# Fitting an antibody Fv to a DUF5615 domain-containing protein

A surface that mixes exposed hydrocarbon with charges of both signs sets a binder two tasks: to cover the greasy parts and to avoid stranding the polar groups beside them. Such a site, built from helices and loops, was the problem on this DUF5615 domain-containing protein from Terriglobia. Everything said here about binding, structures and outcomes alike, came from computed structure predictions rather than measurements.

Target: MRARLLADADLRYGIVRGLRRREPTVDFQPSQRLIADGVEDPDVLALAAGLERVLVSHDFRTMPGHFYRFLEFRQSPGVILIPQMMPIGQAVEELQMAWACKEAEEFRNQITYLPL

Starting Fv: VH: EVQLQESGPSLVKPSQTLSLTCSVTGDSVTSHAWSWIRKFPGNKLEYMGYIGYKGKTKYHPSLKSRISITRDTSKNQYYLQLNSVTTEDTATYYCAREELDYWGQGTSVTVSS VL: DIVLTQSPATLSVTPGDSVSLSCRASQSVAVFLHWYQQKSHESPRLLIKYADYSESGIPSRFSGSGSGTDFTLSINSVETEDFGMYFCQQEFNFRYTFGGGTKLEIK

Here is the predicted structure of the unmutated complex.
Amino acid sequence: MRARLLADADLRYGIVRGLRRREPTVDFQPSQRLIADGVEDPDVLALAAGLERVLVSHDFRTMPGHFYRFLEFRQSPGVILIPQMMPIGQAVEELQMAWACKEAEEFRNQITYLPL
Amino acid sequence: EVQLQESGPSLVKPSQTLSLTCSVTGDSVTSHAWSWIRKFPGNKLEYMGYIGYKGKTKYHPSLKSRISITRDTSKNQYYLQLNSVTTEDTATYYCAREELDYWGQGTSVTVSS
Amino acid sequence: DIVLTQSPATLSVTPGDSVSLSCRASQSVAVFLHWYQQKSHESPRLLIKYADYSESGIPSRFSGSGSGTDFTLSINSVETEDFGMYFCQQEFNFRYTFGGGTKLEIK
């Protein structure tokens, strides 16, 4: 089973668009109205878990701490972290590799740091 | 398929402790968080709290002094204890998976002398 | 606590009608709003999660919309099995509250 993905509010949209173009079957939910201003990381993690989606984010600074605190109470489909400065083309290639080569279960309850 | 079933007394006297059991089948109590919800006369629902998959709990602040949620992983059950009950605790009590996607049938509890 | 106000309290309709049920939050809950159906002598059934995501197995005639404070559950062409109580529930900031419900009944 391939992972279903959720873009965090700060994920550059070129990554979502680029992966969809390379993998037309990917289920990648953009952040849109789902993650409005004022929705904090714990609620973003709850949203991702409730939608059964791996969260894709640039937030290396605070997301890991919130993630491990979240895991004290609930399981998570997982988080994929992409450096903010990674060029879009590289980010799409790295994300494509992780998504294509790993089952959804392999992301569960852990952070996958890109590049692999 | 996930199924939840509440069990316990239907009548409890004021000042006593209400104790309920939720039996879970089709899933493990260690794989999710599990909740207790109650519905008062008049259809008002109140979320009481949950026990996380690692055994940590969170409770509604108004109940925190009187509520305890525990589990027994070998029996695949989790429990509600509500201390010092009054007639205001008369309700139908539901167990549910924390996502609130699977609920038990509910058990009616009356607090009366 | 965040108060959820549902209106109308009762909605009387004929099978085949299309209806909308309202849920208004006392403050923004973003998209953390869910809809449940509860028929007589049954447990609650999750219909819609996160404002507009249908739960698996829910008929397509049910749909949700809204964000922030104003939310709607729509039922396109009500069927006889749809009569019962409908509740909204919010979980913003891990605080769980429920609306008072709307009763959908046969005219």

Residues are numbered sequentially along each chain, not by an antibody numbering scheme. Initially, the heavy chain met target L71 through Q75, while the light chain covered the helix from target P42 to L51 and reached loop residues Q29, R33 and L34. Each mutant was made from the incumbent, the best design up to that point, and compared with it.

## Heavy Y53D + light F94V

Heavy Y53D + light F94V gave a large predicted loss. Heavy Y53, in CDR-H2, had hydrogen-bonded to the target L71 backbone and lain against L71, F73, R74 and Q75. Light F94, in CDR-L3, had covered target P42 and A46. The mutant could not be placed reliably, so its contacts were unknown. Both changes removed a ring, and either could have been responsible.

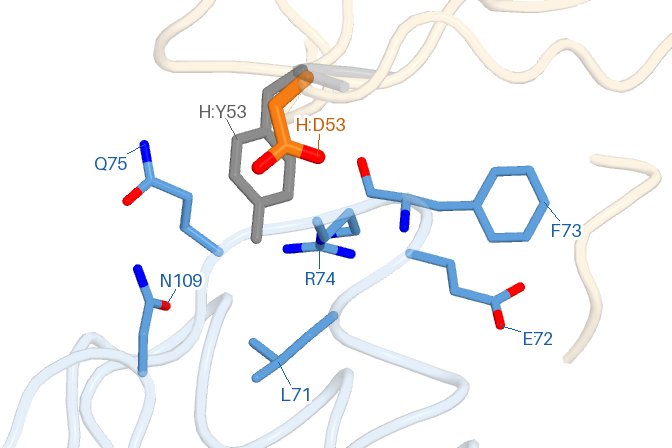
Heavy Y53D, laid onto the earlier design's pose near target L71 to Q75, with the old side chain gray, the new one orange and target residues blue. The close-ups each come from a single predicted structure, whose polar contacts are dashed; the text follows the consensus of the predictions, so the two can differ.

## Heavy K56R + light F94Y

With heavy K56R + light F94Y, computed binding fell steeply. Heavy K56, in CDR-H2, had formed a salt bridge with target E72 and touched F73. Arginine retained the charge with a broader tip, while tyrosine added a hydroxyl to the ring facing target P42 and A46. No dependable complex emerged to show whether either had caused crowding.

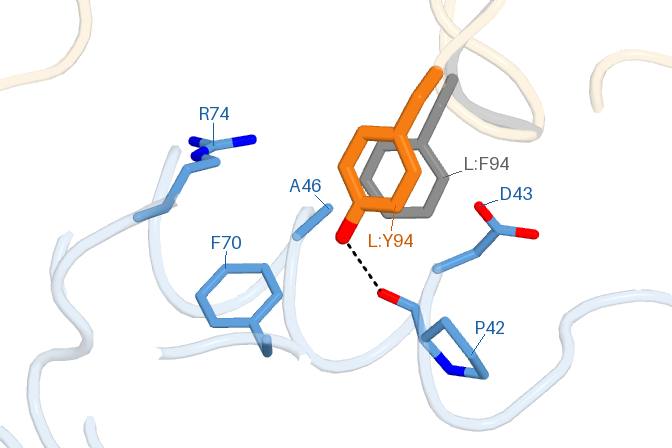
Light F94Y near target P42, A46 and F70.

## Light F32V

Light F32V was a much poorer predicted binder. This CDR-L1 ring had rested on target D43 and L47, and without it the binding geometry became uncertain. Valine is hydrophobic too, so the position probably needed the reach or flat face of a ring.

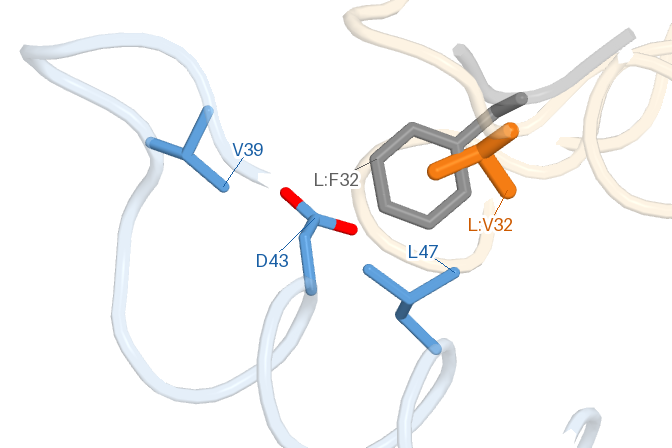
Light F32V near target V39, D43 and L47.

## Light V31F + light Y53S

Light V31F + light Y53S ranked much worse. Light V31, in CDR-L1, had touched target L34. Light Y53, in CDR-L2, had covered target L34 and L51 and hydrogen-bonded to Q29. Added bulk at the first position or lost coverage at the second might have mattered, but the modelled complex was too uncertain to tell.

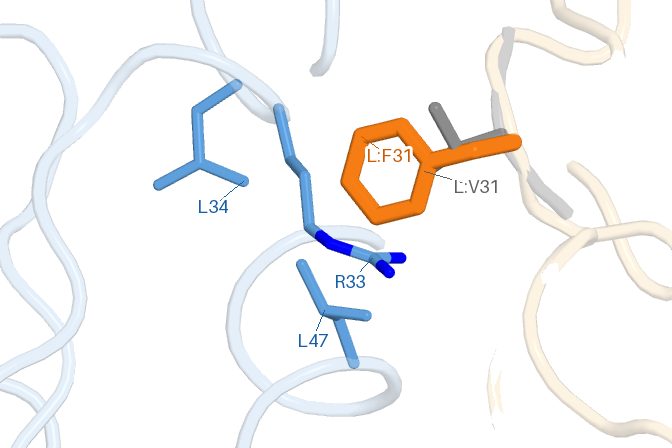
Light V31F near target R33, L34 and L47.

## Heavy Y53W

Heavy Y53W brought a predicted gain and became the incumbent. Tryptophan preserved the hydrogen bond to the target L71 backbone and the contacts with L71, F73, R74 and Q75, and its own backbone gained a hydrogen bond to that of target F73. The larger ring may have seated the loop more snugly, outweighing a contact lost between light Y53 and target L34.

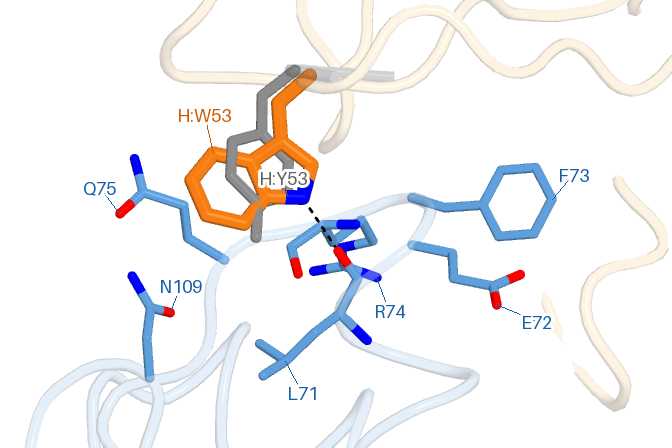
Heavy Y53W beside target L71, F73, R74 and Q75.

## Heavy Y50F + heavy E98L

Heavy Y50F + heavy E98L left computed binding essentially unchanged, and the incumbent stayed. At heavy 50, in CDR-H2, phenylalanine met target F73 as tyrosine had. At heavy 98, in CDR-H3, leucine traded a salt bridge with target R74 for nonpolar contact with it, and light Y53 regained target L34. Neither the hydroxyl nor this salt bridge appeared essential, although opposing effects could have cancelled.

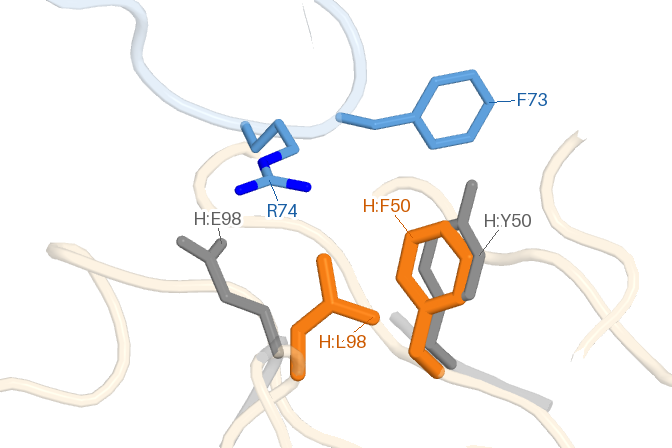
Heavy Y50F + heavy E98L beside target F73 and R74.

## Light K49G + light F92K

Light K49G + light F92K was markedly inferior by the score. Light K49, a framework residue, had only grazed target G50 in the incumbent, while light F92, in CDR-L3, had leaned on target D43. Lysine might seem a natural partner for that aspartate, yet no credible arrangement was found. Loss of the ring or a loosened framework could have been the cause.

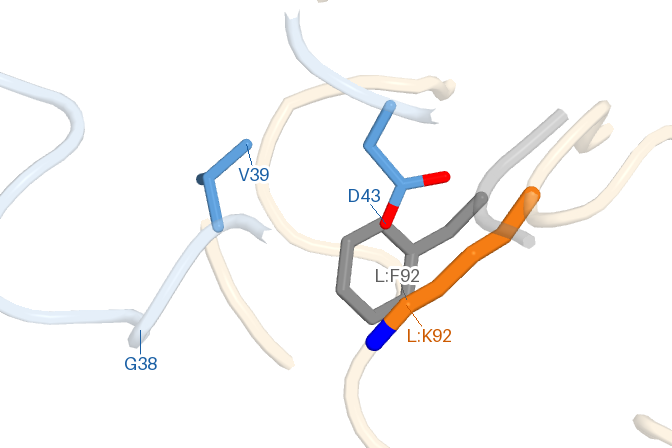
Light F92K near target G38, V39 and D43.

## Light F32H + light Y53F

Computed binding went up with light F32H + light Y53F, and both changes were carried forward. Light H32 gave up target V39 but stayed against D43 and L47, adding a hydrogen bond to the D43 backbone. Unlike the earlier valine, histidine offered a flat ring with a polar edge. Light F53 lost the hydrogen bond to target Q29 but covered L34 as well as L51.

The heavy chain also adjusted: its A33 and E98 reached target F73 as its K56 withdrew, and its E99 settled against target R74. Neither change could be credited alone.

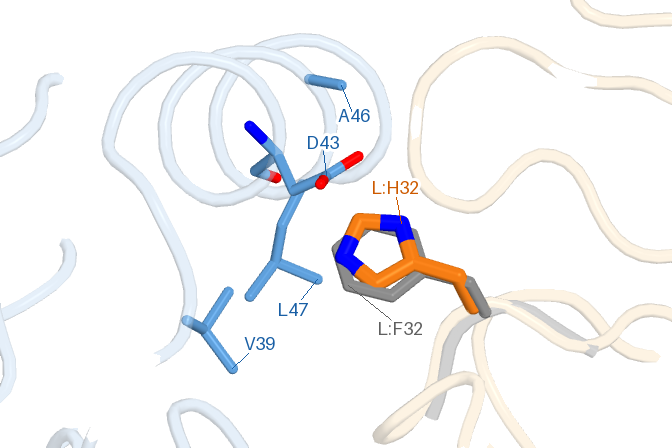
Light F32H beside target V39, D43, A46 and L47.

## Light N93S

Light N93S ranked level with the incumbent and was not kept. This CDR-L3 residue retained its backbone hydrogen bond to target D43, and serine added another through its side chain. Heavy A33 and E98, however, slipped off target F73. The new bond may have been offset, or worth little in competition with water.

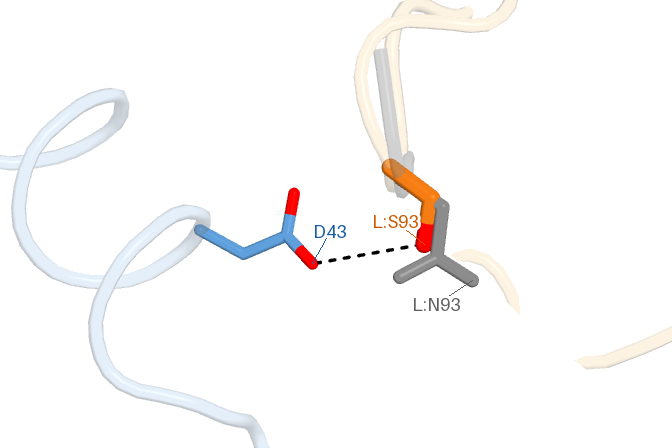
Light N93S beside target D43.

## Heavy Y50R + light F92N

A large predicted loss followed heavy Y50R + light F92N. Heavy R50 still touched target F73, but light N92 scarcely reached target D43 and lost V39, both of which the phenylalanine had covered. Around target F73, heavy K56 and K58 replaced heavy A33 and E98. An unfavorable approach of light E91 to target D43 disappeared, but the loss of either ring plausibly cost more.

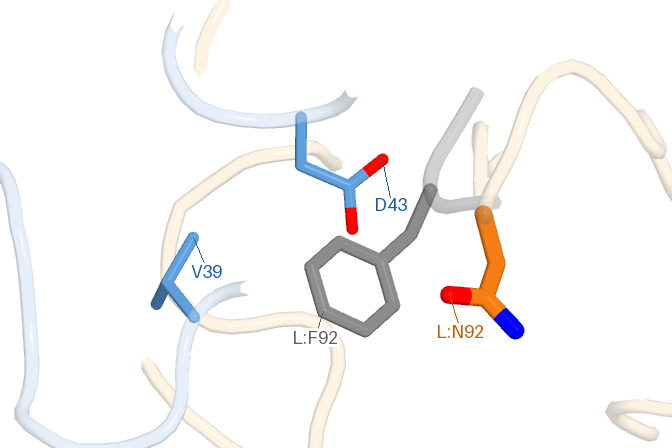
Light F92N near target V39 and D43.

## Heavy G52D + light F92L

Heavy G52D + light F92L was far inferior by the score. Light L92 kept target D43 but lost V39. In CDR-H2, heavy D52 pressed against target F73, which glycine had only brushed. Its neighbor, heavy W53, gained contact and a backbone-directed hydrogen bond with target E72, but lost R74, Q75 and the backbone bond to F73. The added side chain may have displaced the tryptophan, though the light-chain change could also have contributed.

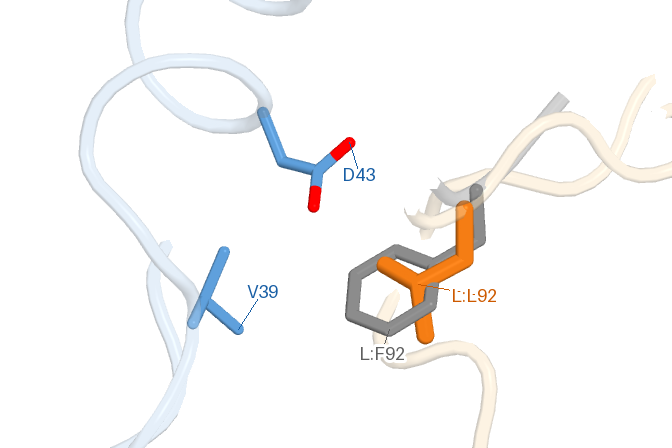
Light F92L near target V39 and D43.

## Light Y50D + light F94L

Computed binding dropped sharply with light Y50D + light F94L. Light Y50, in CDR-L2, had hydrogen-bonded to the target A46 backbone and covered L47, G50 and L51. Light F94 had by then bridged target P42, A46, F70 and F73. The mutant's position could not be established. Aspartate would suit the nonpolar helix face poorly, and leucine might not span both target helices.

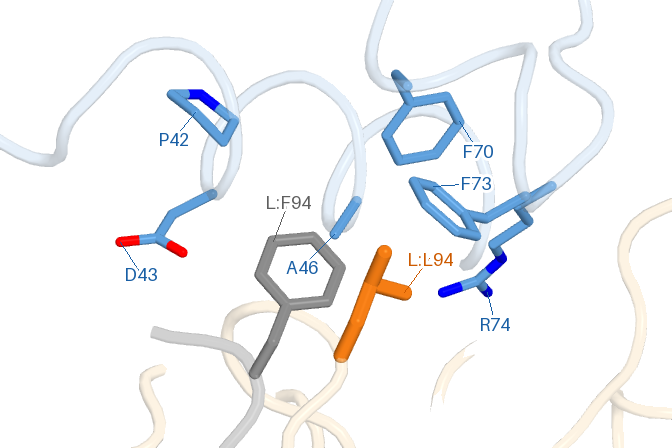
Light F94L near target P42, A46, F70 and F73.

## Heavy E99D + light D52E

Heavy E99D + light D52E was a better predicted binder and became the incumbent. Heavy D99, in CDR-H3, kept its salt bridge to target R74 with less close contact, while heavy E98 moved from target F73 onto R74. Light E52, in CDR-L2, kept the salt bridge to target R33. Shortening one acid and lengthening the other may have improved the geometry, but the contacts offered no clear explanation.

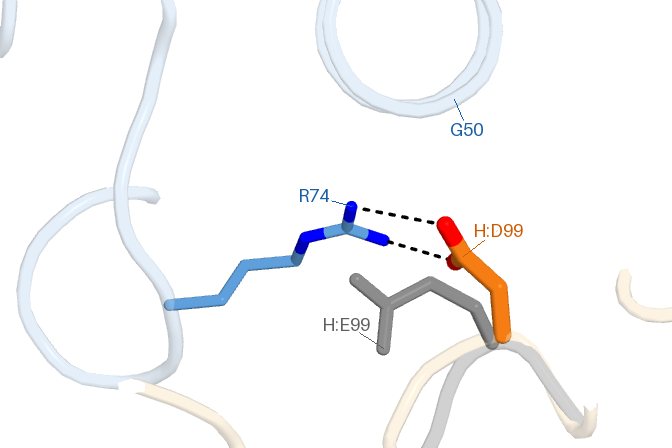
Heavy E99D near target G50 and R74.

## Heavy E98R + light F53Y

Heavy E98R + light F53Y ranked far below the incumbent. Heavy R98 still touched target R74, but a salt bridge had become a meeting of positive charges. Light Y53 covered target L34 and L51 just as phenylalanine had, and heavy K58 gained target F73. Since a neutral leucine had been tolerated at heavy 98, repulsion was the likeliest explanation, though it was not isolated.

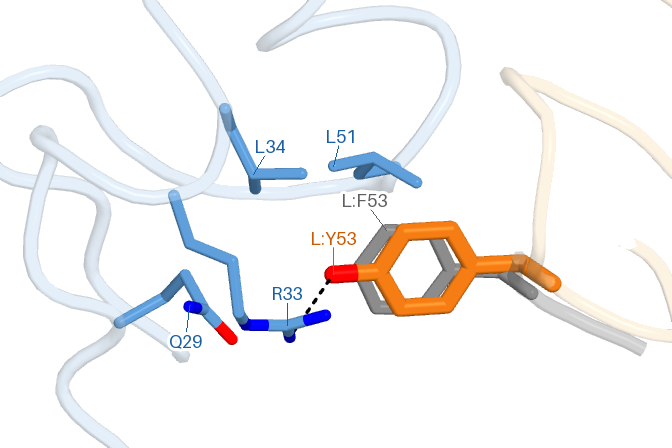
Light F53Y near target Q29, R33, L34 and L51.

## Heavy E98D + light E52M

Heavy E98D + light E52M produced no clear predicted gain or loss and was set aside. Heavy D98 hardly reached target R74, and light M52 exchanged its bridge to target R33 for contact with L34. Heavy W53 gained target N109 and heavy K56 drew closer to target E72, while light V31 left target L47. The lost salt bridges were apparently either modest contributors or compensated by the new contacts.

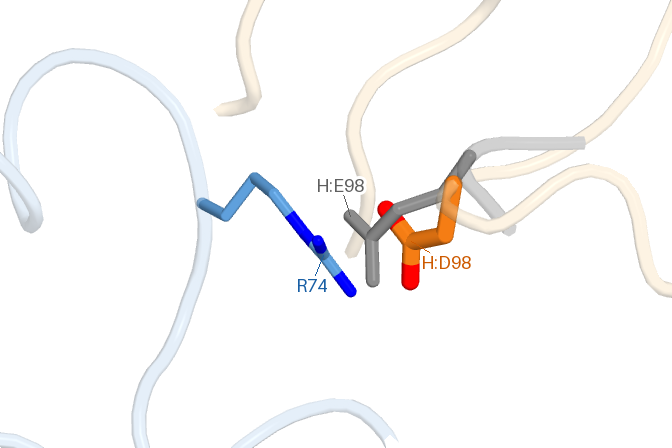
Heavy E98D near target R74.

## Heavy E98D + light Y50V

Heavy E98D + light Y50V was a far poorer predicted binder, with no trustworthy placement on the target. Heavy E98 had paired with target R74, but aspartate there had been tolerated in the previous mutant. Suspicion therefore fell on light V50, which could neither offer tyrosine's hydrogen bond to the target A46 backbone nor easily cover L47, G50 and L51.

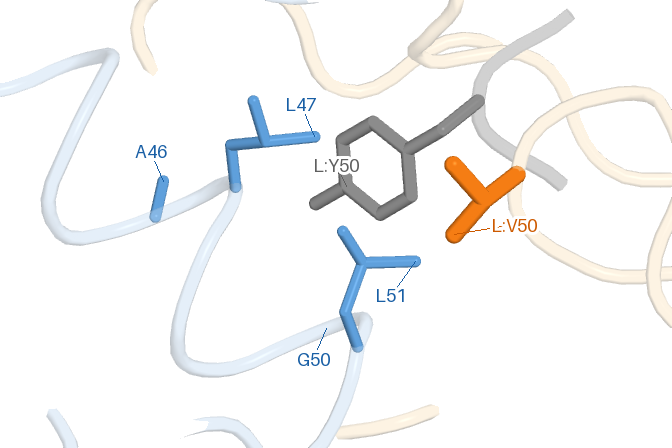
Light Y50V near target A46, L47, G50 and L51.

## What the predictions favored

The best design overall carried heavy Y53W + heavy E99D + light F32H + light D52E + light Y53F. It ranked far better than the start, with a confidently predicted interface.

Final Fv: VH: EVQLQESGPSLVKPSQTLSLTCSVTGDSVTSHAWSWIRKFPGNKLEYMGYIGWKGKTKYHPSLKSRISITRDTSKNQYYLQLNSVTTEDTATYYCAREDLDYWGQGTSVTVSS VL: DIVLTQSPATLSVTPGDSVSLSCRASQSVAVHLHWYQQKSHESPRLLIKYAEFSESGIPSRFSGSGSGTDFTLSINSVETEDFGMYFCQQEFNFRYTFGGGTKLEIK

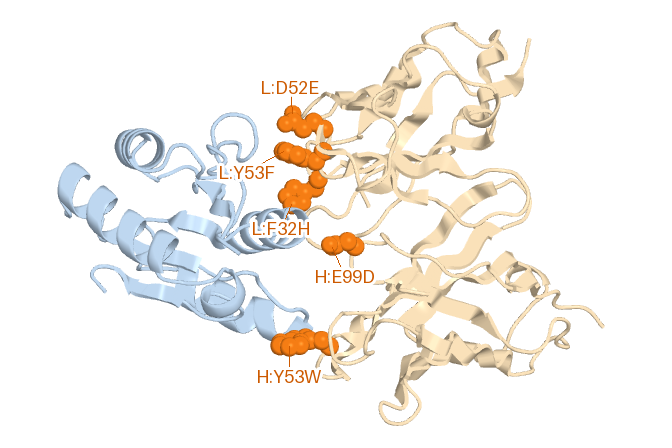
The final complex, with the target pale blue, the binder pale orange and side chains differing from the start as orange spheres.

The predictions favored rings that covered the target, especially those that also hydrogen-bonded to its backbone: heavy W53 along target L71 to Q75, light H32 over target D43 and L47, and light Y50 along target A46 to L51. They also favored rings at heavy 50 against target F73 and light 53 against target L34 and L51, and phenylalanine at light 92, over target V39 and D43, and light 94, over target P42, A46 and F70. Only heavy 53 and light 32 among these were changed alone, so the other preferences were less certain.

Charge pairing seemed more negotiable. The best design set heavy E98 and D99 against target R74, light E52 against target R33 and heavy K56 against target E72, but neutral residues at heavy 98 and light 52 were tolerated. The predictions argued against a positive charge facing target R74, against crowding heavy W53 from heavy 52 and, most consistently, against replacing interface rings with nonaromatic side chains.